Side-chain substitutions in a minibinder against an HTH iclR-type domain-containing protein

The target was an HTH iclR-type domain-containing protein from Pseudomonadota.

Target sequence: MLEFEPTISQRRRFGLFLLSAYRELRNVYPGGFESFLVATCAAMGNRHTGKPVNVSSIAAMTGIPRPTVIRKLHLLEEIGLASRSETRHGTMVSMSAESWDHVRPHVARLLELETELHTVSEN

Starting binder sequence: DDDDDDDDESEKALSIAAIFILIIARALVNYVIDWLQDQLKNNPNADKSEASSLLSKLKSLKSKISHTLRKLAGGDGDPGEAFDALFSQ

Every structure and outcome described here was computed, and none was measured.

The first candidate changed binder phenylalanine 20 to proline, tyrosine 31 to phenylalanine and aspartate 38 to threonine. Calculations indicated that it strongly disfavored complex formation relative to the starting design, which remained the reference, the best design so far. Phe20 had lain among the target's Leu25, Phe36, Val107 and Leu110, and Tyr31 against target Phe4, Pro6, Gln10, Arg11 and Phe14, while Asp38 was peripheral. No reliable complex emerged, so the loss could not be traced to one substitution.

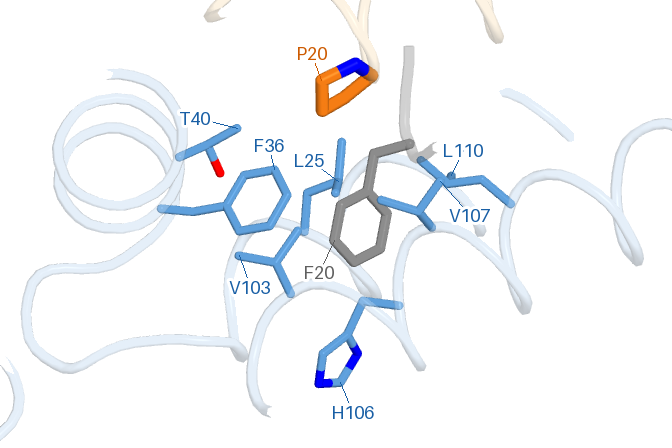
Binder phenylalanine 20 to proline, with the old side chain gray, the new one orange, and target residues including Leu25, Phe36 and Leu110 blue. The close-ups each come from a single predicted structure, whose polar contacts are dashed; the discussion ignores those that don't recur across predictions.

Phenylalanine 20 to tryptophan, leucine 28 to phenylalanine and leucine 54 to tyrosine, when placed in the reference, left predicted binding about where it was. Trp20 reached target Glu24 and Tyr29 but gave up Val103 and Val107. Phe28 met target Phe14 as leucine had, and Tyr54 found target Leu2. The larger rings seemed to trade contacts without net benefit, and none was kept.

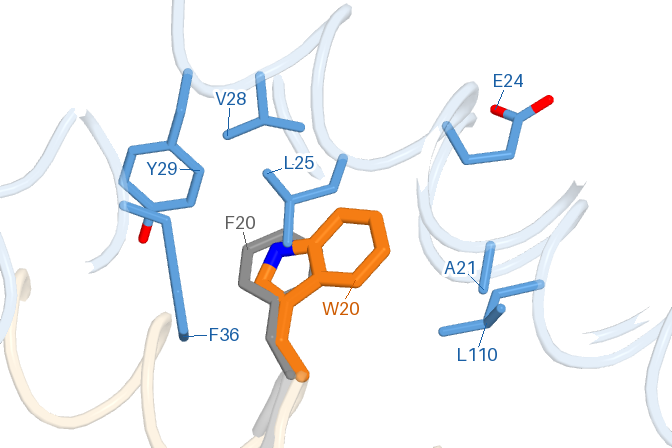
Binder phenylalanine 20 to tryptophan, with target Glu24, Leu25, Tyr29 and Phe36.

The candidate carrying isoleucine 23 to lysine, arginine 26 to methionine and aspartate 84 to methionine looked like a large step backward in predicted binding. Ile23 had rested on target Leu110 and Leu111, while Arg26 and Asp84 had formed salt bridges with target Glu114 and Arg47. The new complex was too uncertain to inspect, but placing a charge against leucines while removing ion pairs was plausibly costly.

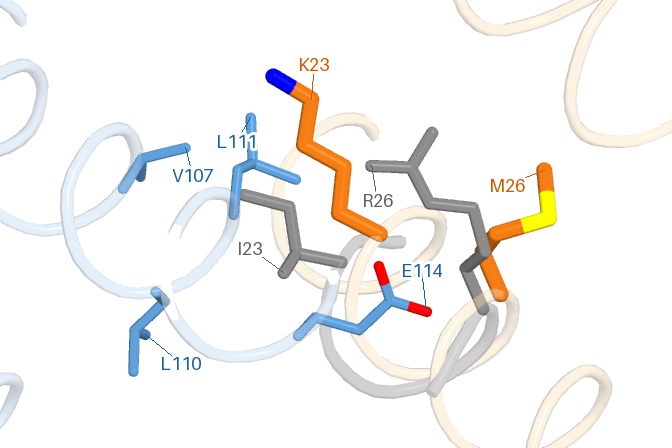
Binder isoleucine 23 to lysine and arginine 26 to methionine, with target Leu110, Leu111 and Glu114.

In the calculations, aspartate 1 to proline, phenylalanine 20 to aspartate and isoleucine 21 to leucine appeared to compromise binding. Asp1 and Ile21 had only grazed the target, and the new side chains could not be placed with confidence. Asp20 was a reasonable suspect, because a carboxylate pays heavily to leave water for nonpolar surroundings.

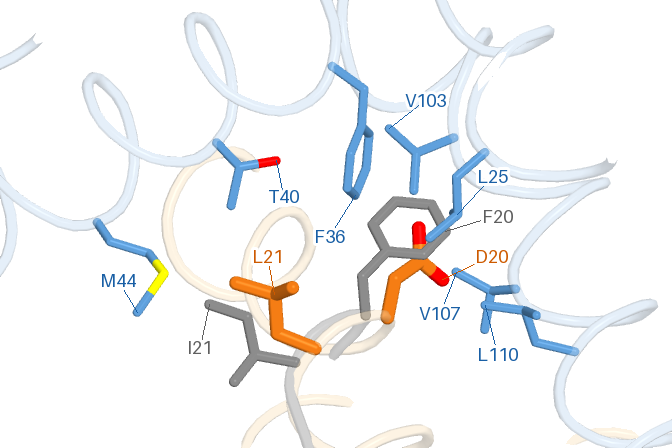
Binder phenylalanine 20 to aspartate and isoleucine 21 to leucine, with target Leu25, Phe36, Thr40 and Met44.

With isoleucine 19 changed to methionine, aspartate 34 to histidine and aspartate 38 to glutamine, the prediction left the reference as the better binder. Ile19 had contacted target Trp100 and Val107, and Asp34 had paired with target Arg13. No dependable structure resulted, although histidine, lacking a negative charge, could not be expected to preserve that salt bridge.

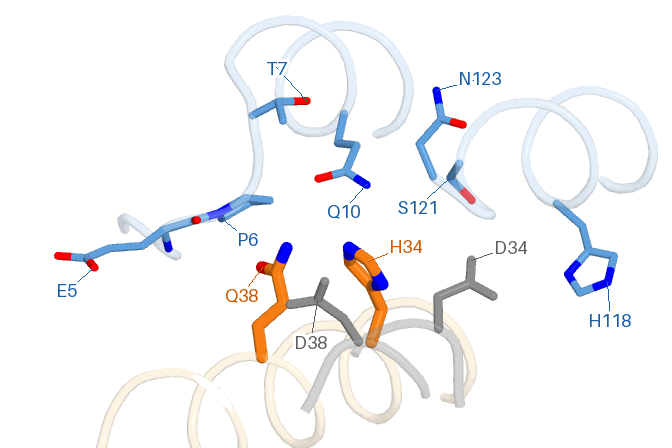
Binder aspartate 34 to histidine and aspartate 38 to glutamine, with target Pro6, Thr7 and Gln10.

Calculations indicated that phenylalanine 20 to glycine, isoleucine 24 to threonine and aspartate 38 to threonine strongly disfavored complex formation. Ile24 had lightly touched target Phe17 and Leu25. Stripping nonpolar surface from binder positions 20 and 24, a helical turn apart, may have left this region poorly covered, but there was no trustworthy complex to confirm it.

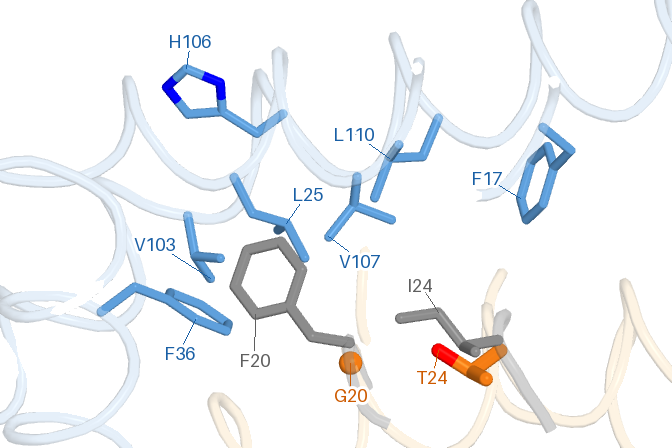
Binder phenylalanine 20 to glycine and isoleucine 24 to threonine, with target Phe17, Leu25 and Phe36.

Alanine 17 to isoleucine, tyrosine 31 to valine and aspartate 84 to glutamate, when placed in the reference, shifted predicted binding unfavorably. Ala17 had sat against target Thr40, and Asp84 had paired with target Arg47. The new contacts were unresolved, but valine was probably too short to span the target surface from Phe4 to Phe14 as Tyr31 had.

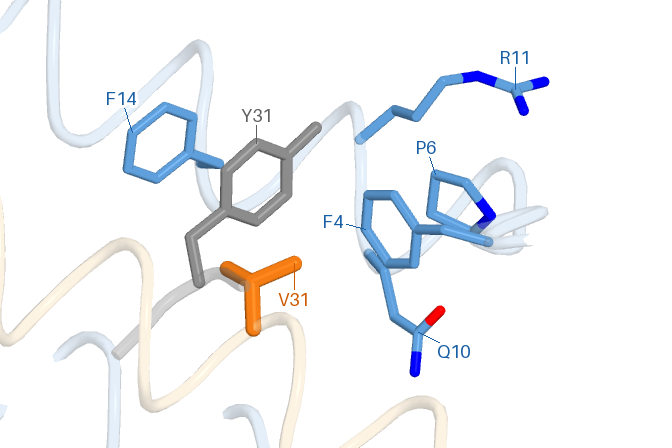
Binder tyrosine 31 to valine, with target Phe4, Pro6, Arg11 and Phe14.

The candidate carrying alanine 17 to valine, isoleucine 24 to phenylalanine and asparagine 30 to tyrosine looked like an improvement in predicted binding. Val17 kept target Thr40 and added Phe36. Phe24 settled against target Leu18, Ala21 and Leu25, where isoleucine had made only glancing contact. Tyr30, like asparagine, lay on target His118, and it hydrogen-bonded to that residue's backbone. Fuller nonpolar packing probably helped, although no substitution was tested alone. This candidate became the reference.

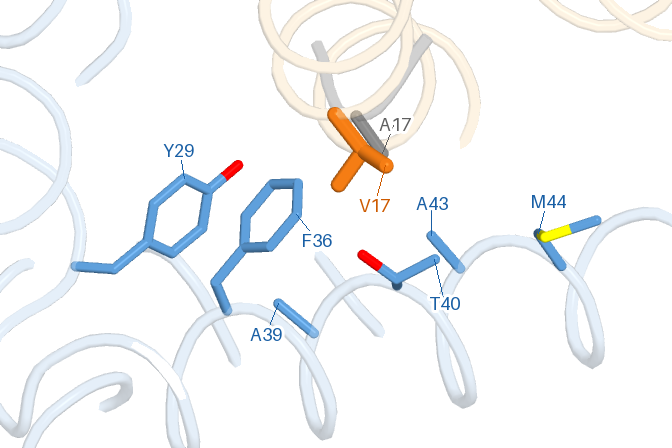
Binder alanine 17 to valine, with target Phe36, Ala39 and Thr40.

In the calculations, isoleucine 16 to alanine, tyrosine 31 to phenylalanine and asparagine 43 to aspartate appeared to compromise binding severely. Ile16 had leaned on target Trp100 and Val103, whereas Asn43 lay in a loop without steady target contact. No credible complex was available to explain the loss, though a change at binder Tyr31 had again accompanied a poor result.

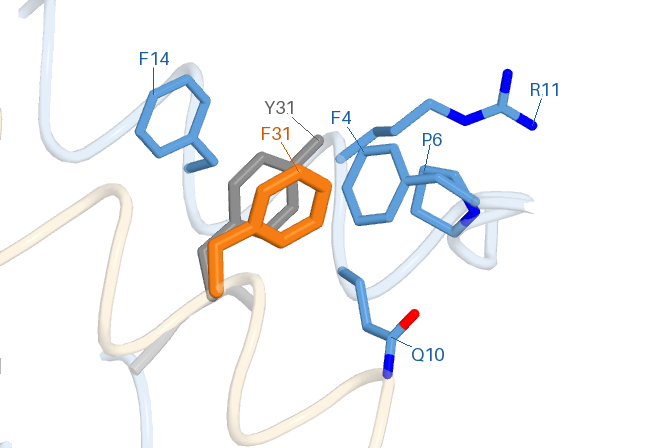
Binder tyrosine 31 to phenylalanine, with target Phe4, Gln10, Arg11 and Phe14.

With leucine 14 changed to phenylalanine, aspartate 34 to serine and glutamine 39 to valine, the reference was predicted to remain by far the better binder. Binder Phe14 kept target Arg47 but lost Ala43 and Met44. Ser34 retained a backbone hydrogen bond to target Gln10 but lost aspartate's other contacts there and its salt bridge to target Arg13. Val39 gained target Phe4, binder Asp38 bonded to target Gln10, and binder Trp35 moved its hydrogen bond from the backbone of target Glu5 to that of Phe4. These gains may have been too small to replace the interactions of Asp34.

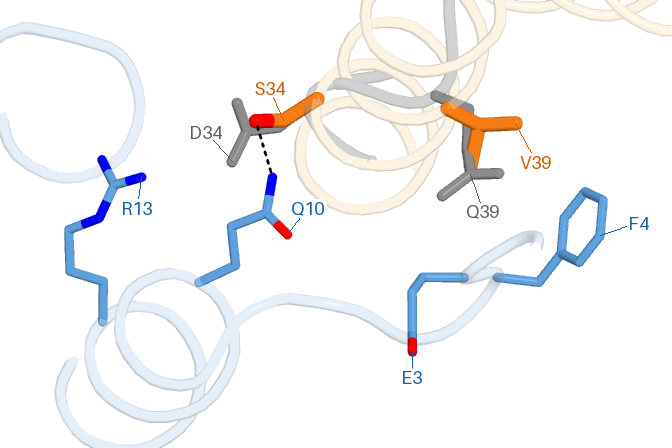
Binder aspartate 34 to serine and glutamine 39 to valine, with target Phe4, Gln10 and Arg13.

Calculations indicated that leucine 14 to phenylalanine, isoleucine 16 to alanine and tyrosine 31 to phenylalanine strongly disfavored complex formation. The original side chains had covered separate target patches, around Met44, Trp100 and Phe4 respectively. The candidate could not be positioned reliably, so contacts offered no explanation, but it shared Ala16 and Phe31 with an earlier large loss.

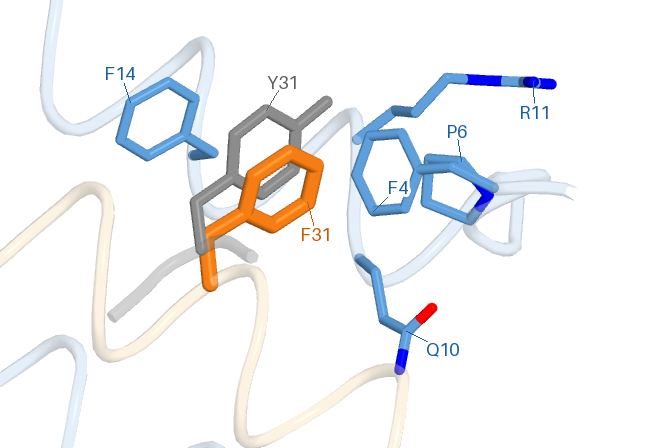
Binder tyrosine 31 to phenylalanine, with target Phe4, Pro6 and Arg11.

Arginine 26 to tyrosine, tyrosine 30 to leucine and alanine 51 to asparagine, when placed in the reference, shifted predicted binding very unfavorably. Arg26 had paired with target Glu114, Tyr30 had bonded to the backbone of target His118, and Ala51 had touched target Leu2. The new arrangement was uncertain, but tyrosine could not supply the positive charge, nor leucine a side-chain hydrogen bond, and either loss may have mattered.

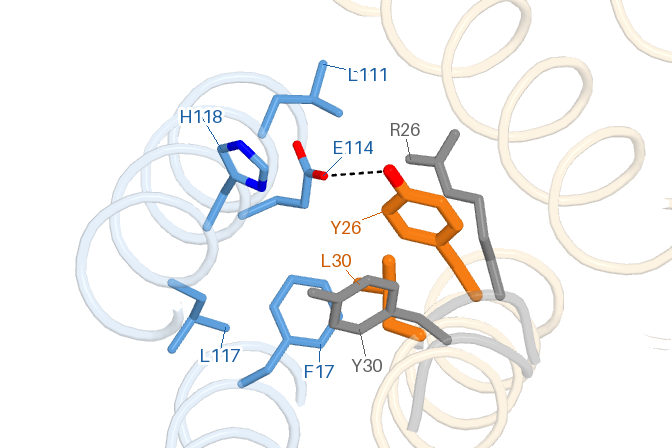
Binder arginine 26 to tyrosine and tyrosine 30 to leucine, with target Glu114, Leu117 and His118.

The candidate carrying leucine 14 to phenylalanine, aspartate 38 to threonine and asparagine 43 to aspartate looked like a step forward in predicted binding. Binder Phe14 lay against target Met44 and Arg47, giving up Ala43. Thr38 hydrogen-bonded to target Gln10, which aspartate had only brushed, and Asp43 made no steady contact. Elsewhere, binder Glu9 gained a hydrogen bond to target Ser96 and binder Glu11 a salt bridge to target Arg47, while binder Glu50 lost its bond to the backbone of target Leu2. All three substitutions entered the reference. Each had appeared in a losing candidate, suggesting that those losses depended on the accompanying changes.

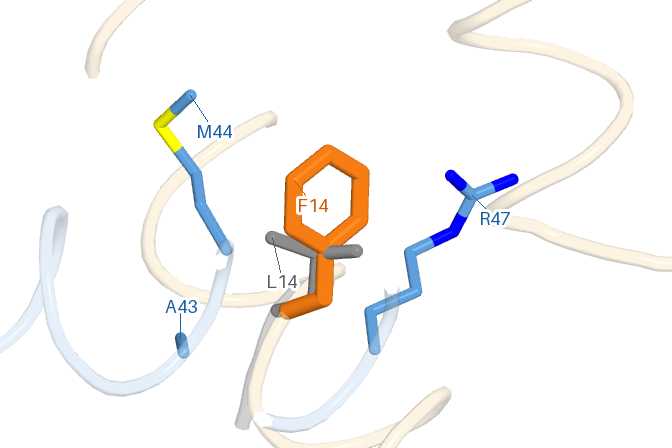
Binder leucine 14 to phenylalanine, with target Ala43, Met44 and Arg47.

In the calculations, valine 17 to tyrosine, glutamate 50 to proline and alanine 51 to valine appeared to weaken binding greatly. Val17 had fitted against target Phe36, Ala39 and Thr40, whereas Tyr17 met only Met44, as though the ring were too large for the site. In the binder's second helix, positions 50 and 51 both lost target Leu2. Binder Glu9 also lost its bond to target Ser96, and a new bond from binder Gln39 to the backbone of target Glu3 evidently did not compensate.

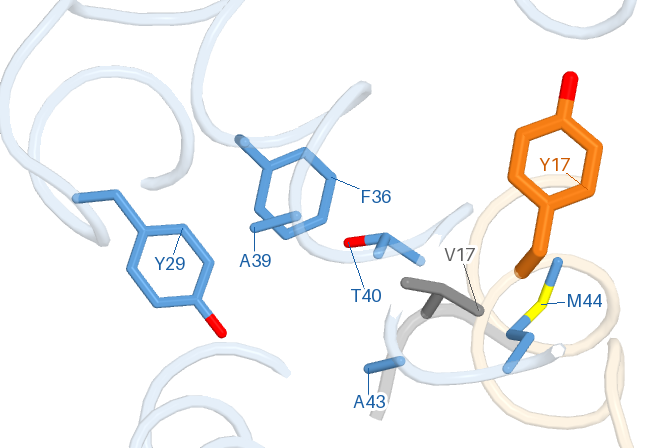
Binder valine 17 to tyrosine, with target Phe36, Ala39, Thr40 and Met44.

With isoleucine 16 changed to alanine, phenylalanine 20 to proline and aspartate 84 to glutamate, the reference was predicted to be outperformed. Ala16 gave up target Trp100, kept Val103, added Ser99 and hydrogen-bonded through its backbone to target Tyr29. Pro20 only skimmed the patch that phenylalanine had filled, and Glu84 lost the salt bridge to target Arg47, so the contacts did not readily explain the gain. Proline lacks the amide hydrogen that normally bonds to the carbonyl four residues earlier in a helix, and it may have freed the Ala16 carbonyl for target Tyr29. Such coupling would fit the earlier losses, in which Ala16 and Pro20 had appeared separately. All three substitutions were carried forward.

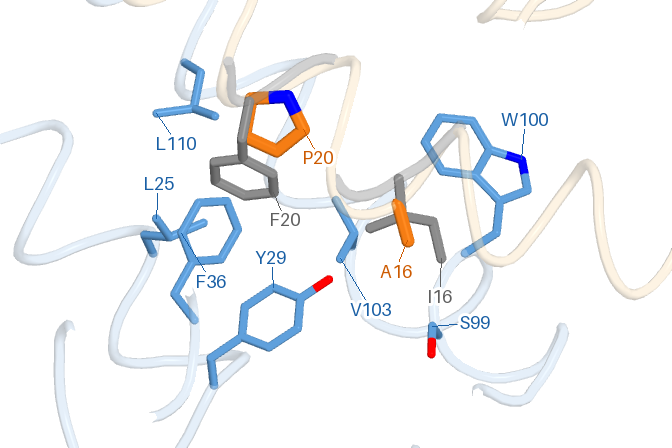
Binder phenylalanine 20 to proline and isoleucine 16 to alanine, with target Tyr29, Phe36, Ser99 and Val103.

Tyrosine 31 to phenylalanine, tryptophan 35 to tyrosine and leucine 54 to phenylalanine, when placed in the reference, shifted predicted binding very unfavorably. Phe31 kept most of tyrosine's neighbors but lost target Arg11. Tyr35 hydrogen-bonded to the backbone of target Glu3 and Glu5, yet no longer reached Leu2 as tryptophan had. Binder positions 50, 51 and 54 also lost touch with target Leu2, so looser packing around the target's amino terminus was a plausible cause. The reference was retained.

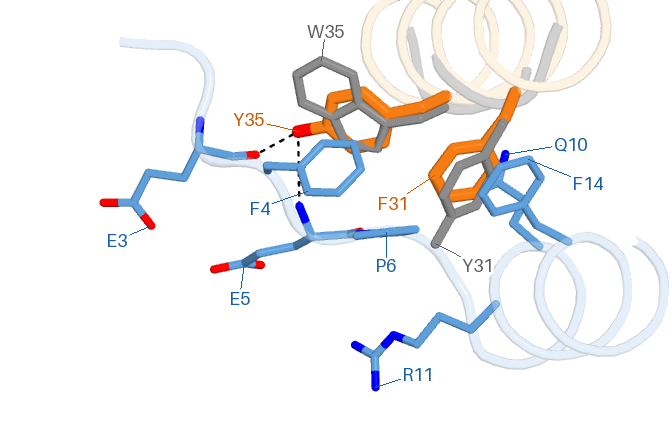
Binder tryptophan 35 to tyrosine and tyrosine 31 to phenylalanine, with target Glu3, Phe4, Glu5 and Arg11.

The best design overall was therefore the fifteenth candidate, which differed from the start by Phe14, Ala16, Val17, Pro20, Phe24, Tyr30, Thr38, Asp43 and Glu84. It was predicted to bind far better than the starting design, with a confidently modelled interface.

Final binder sequence: DDDDDDDDESEKAFSAVAIPILIFARALVYYVIDWLQTQLKNDPNADKSEASSLLSKLKSLKSKISHTLRKLAGGDGDPGEAFEALFSQ

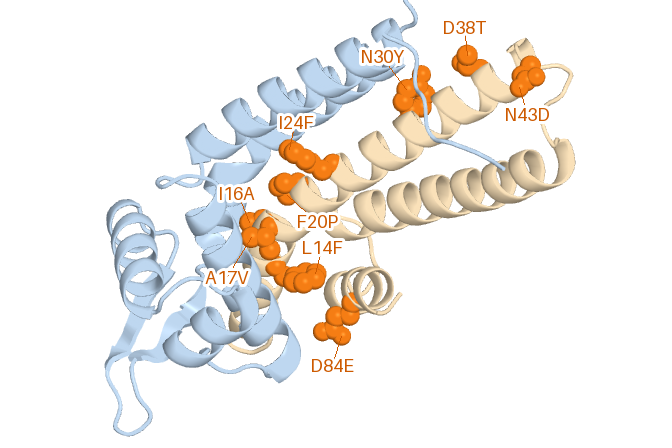
The whole final complex, with the target pale blue, the binder pale orange and the side chains that differ from the start as orange spheres.

Taken together, the predictions favored a binder whose first helix laid a largely nonpolar face along the target. That face placed Phe14 on target Met44 and Arg47, a compact Val17 beside target Phe36 and Thr40, Ile19 and Ile23 along target Trp100, Val107, Leu110 and Leu111, and an aromatic Phe24 on target Leu18 and Ala21. Farther along, Tyr30 covered target His118, while Tyr31 and Trp35 held the target's amino-terminal segment with help from binder Glu50 and Ala51. The favored polar residues were a positive Arg26 opposite target Glu114, a negative Asp34 opposite target Arg13, and a hydrogen-bonding Thr38 beside target Gln10.

The predictions disfavored candidates with a charge at binder position 20 or 23, a residue larger than valine at 17, or any tested replacement of Arg26, Tyr31 or Asp34, even phenylalanine at 31. Ala16 and Pro20 were favored only when they appeared together, in an already improved binder. Because every candidate carried several substitutions, these preferences were inferred from combinations and may not hold for each residue alone.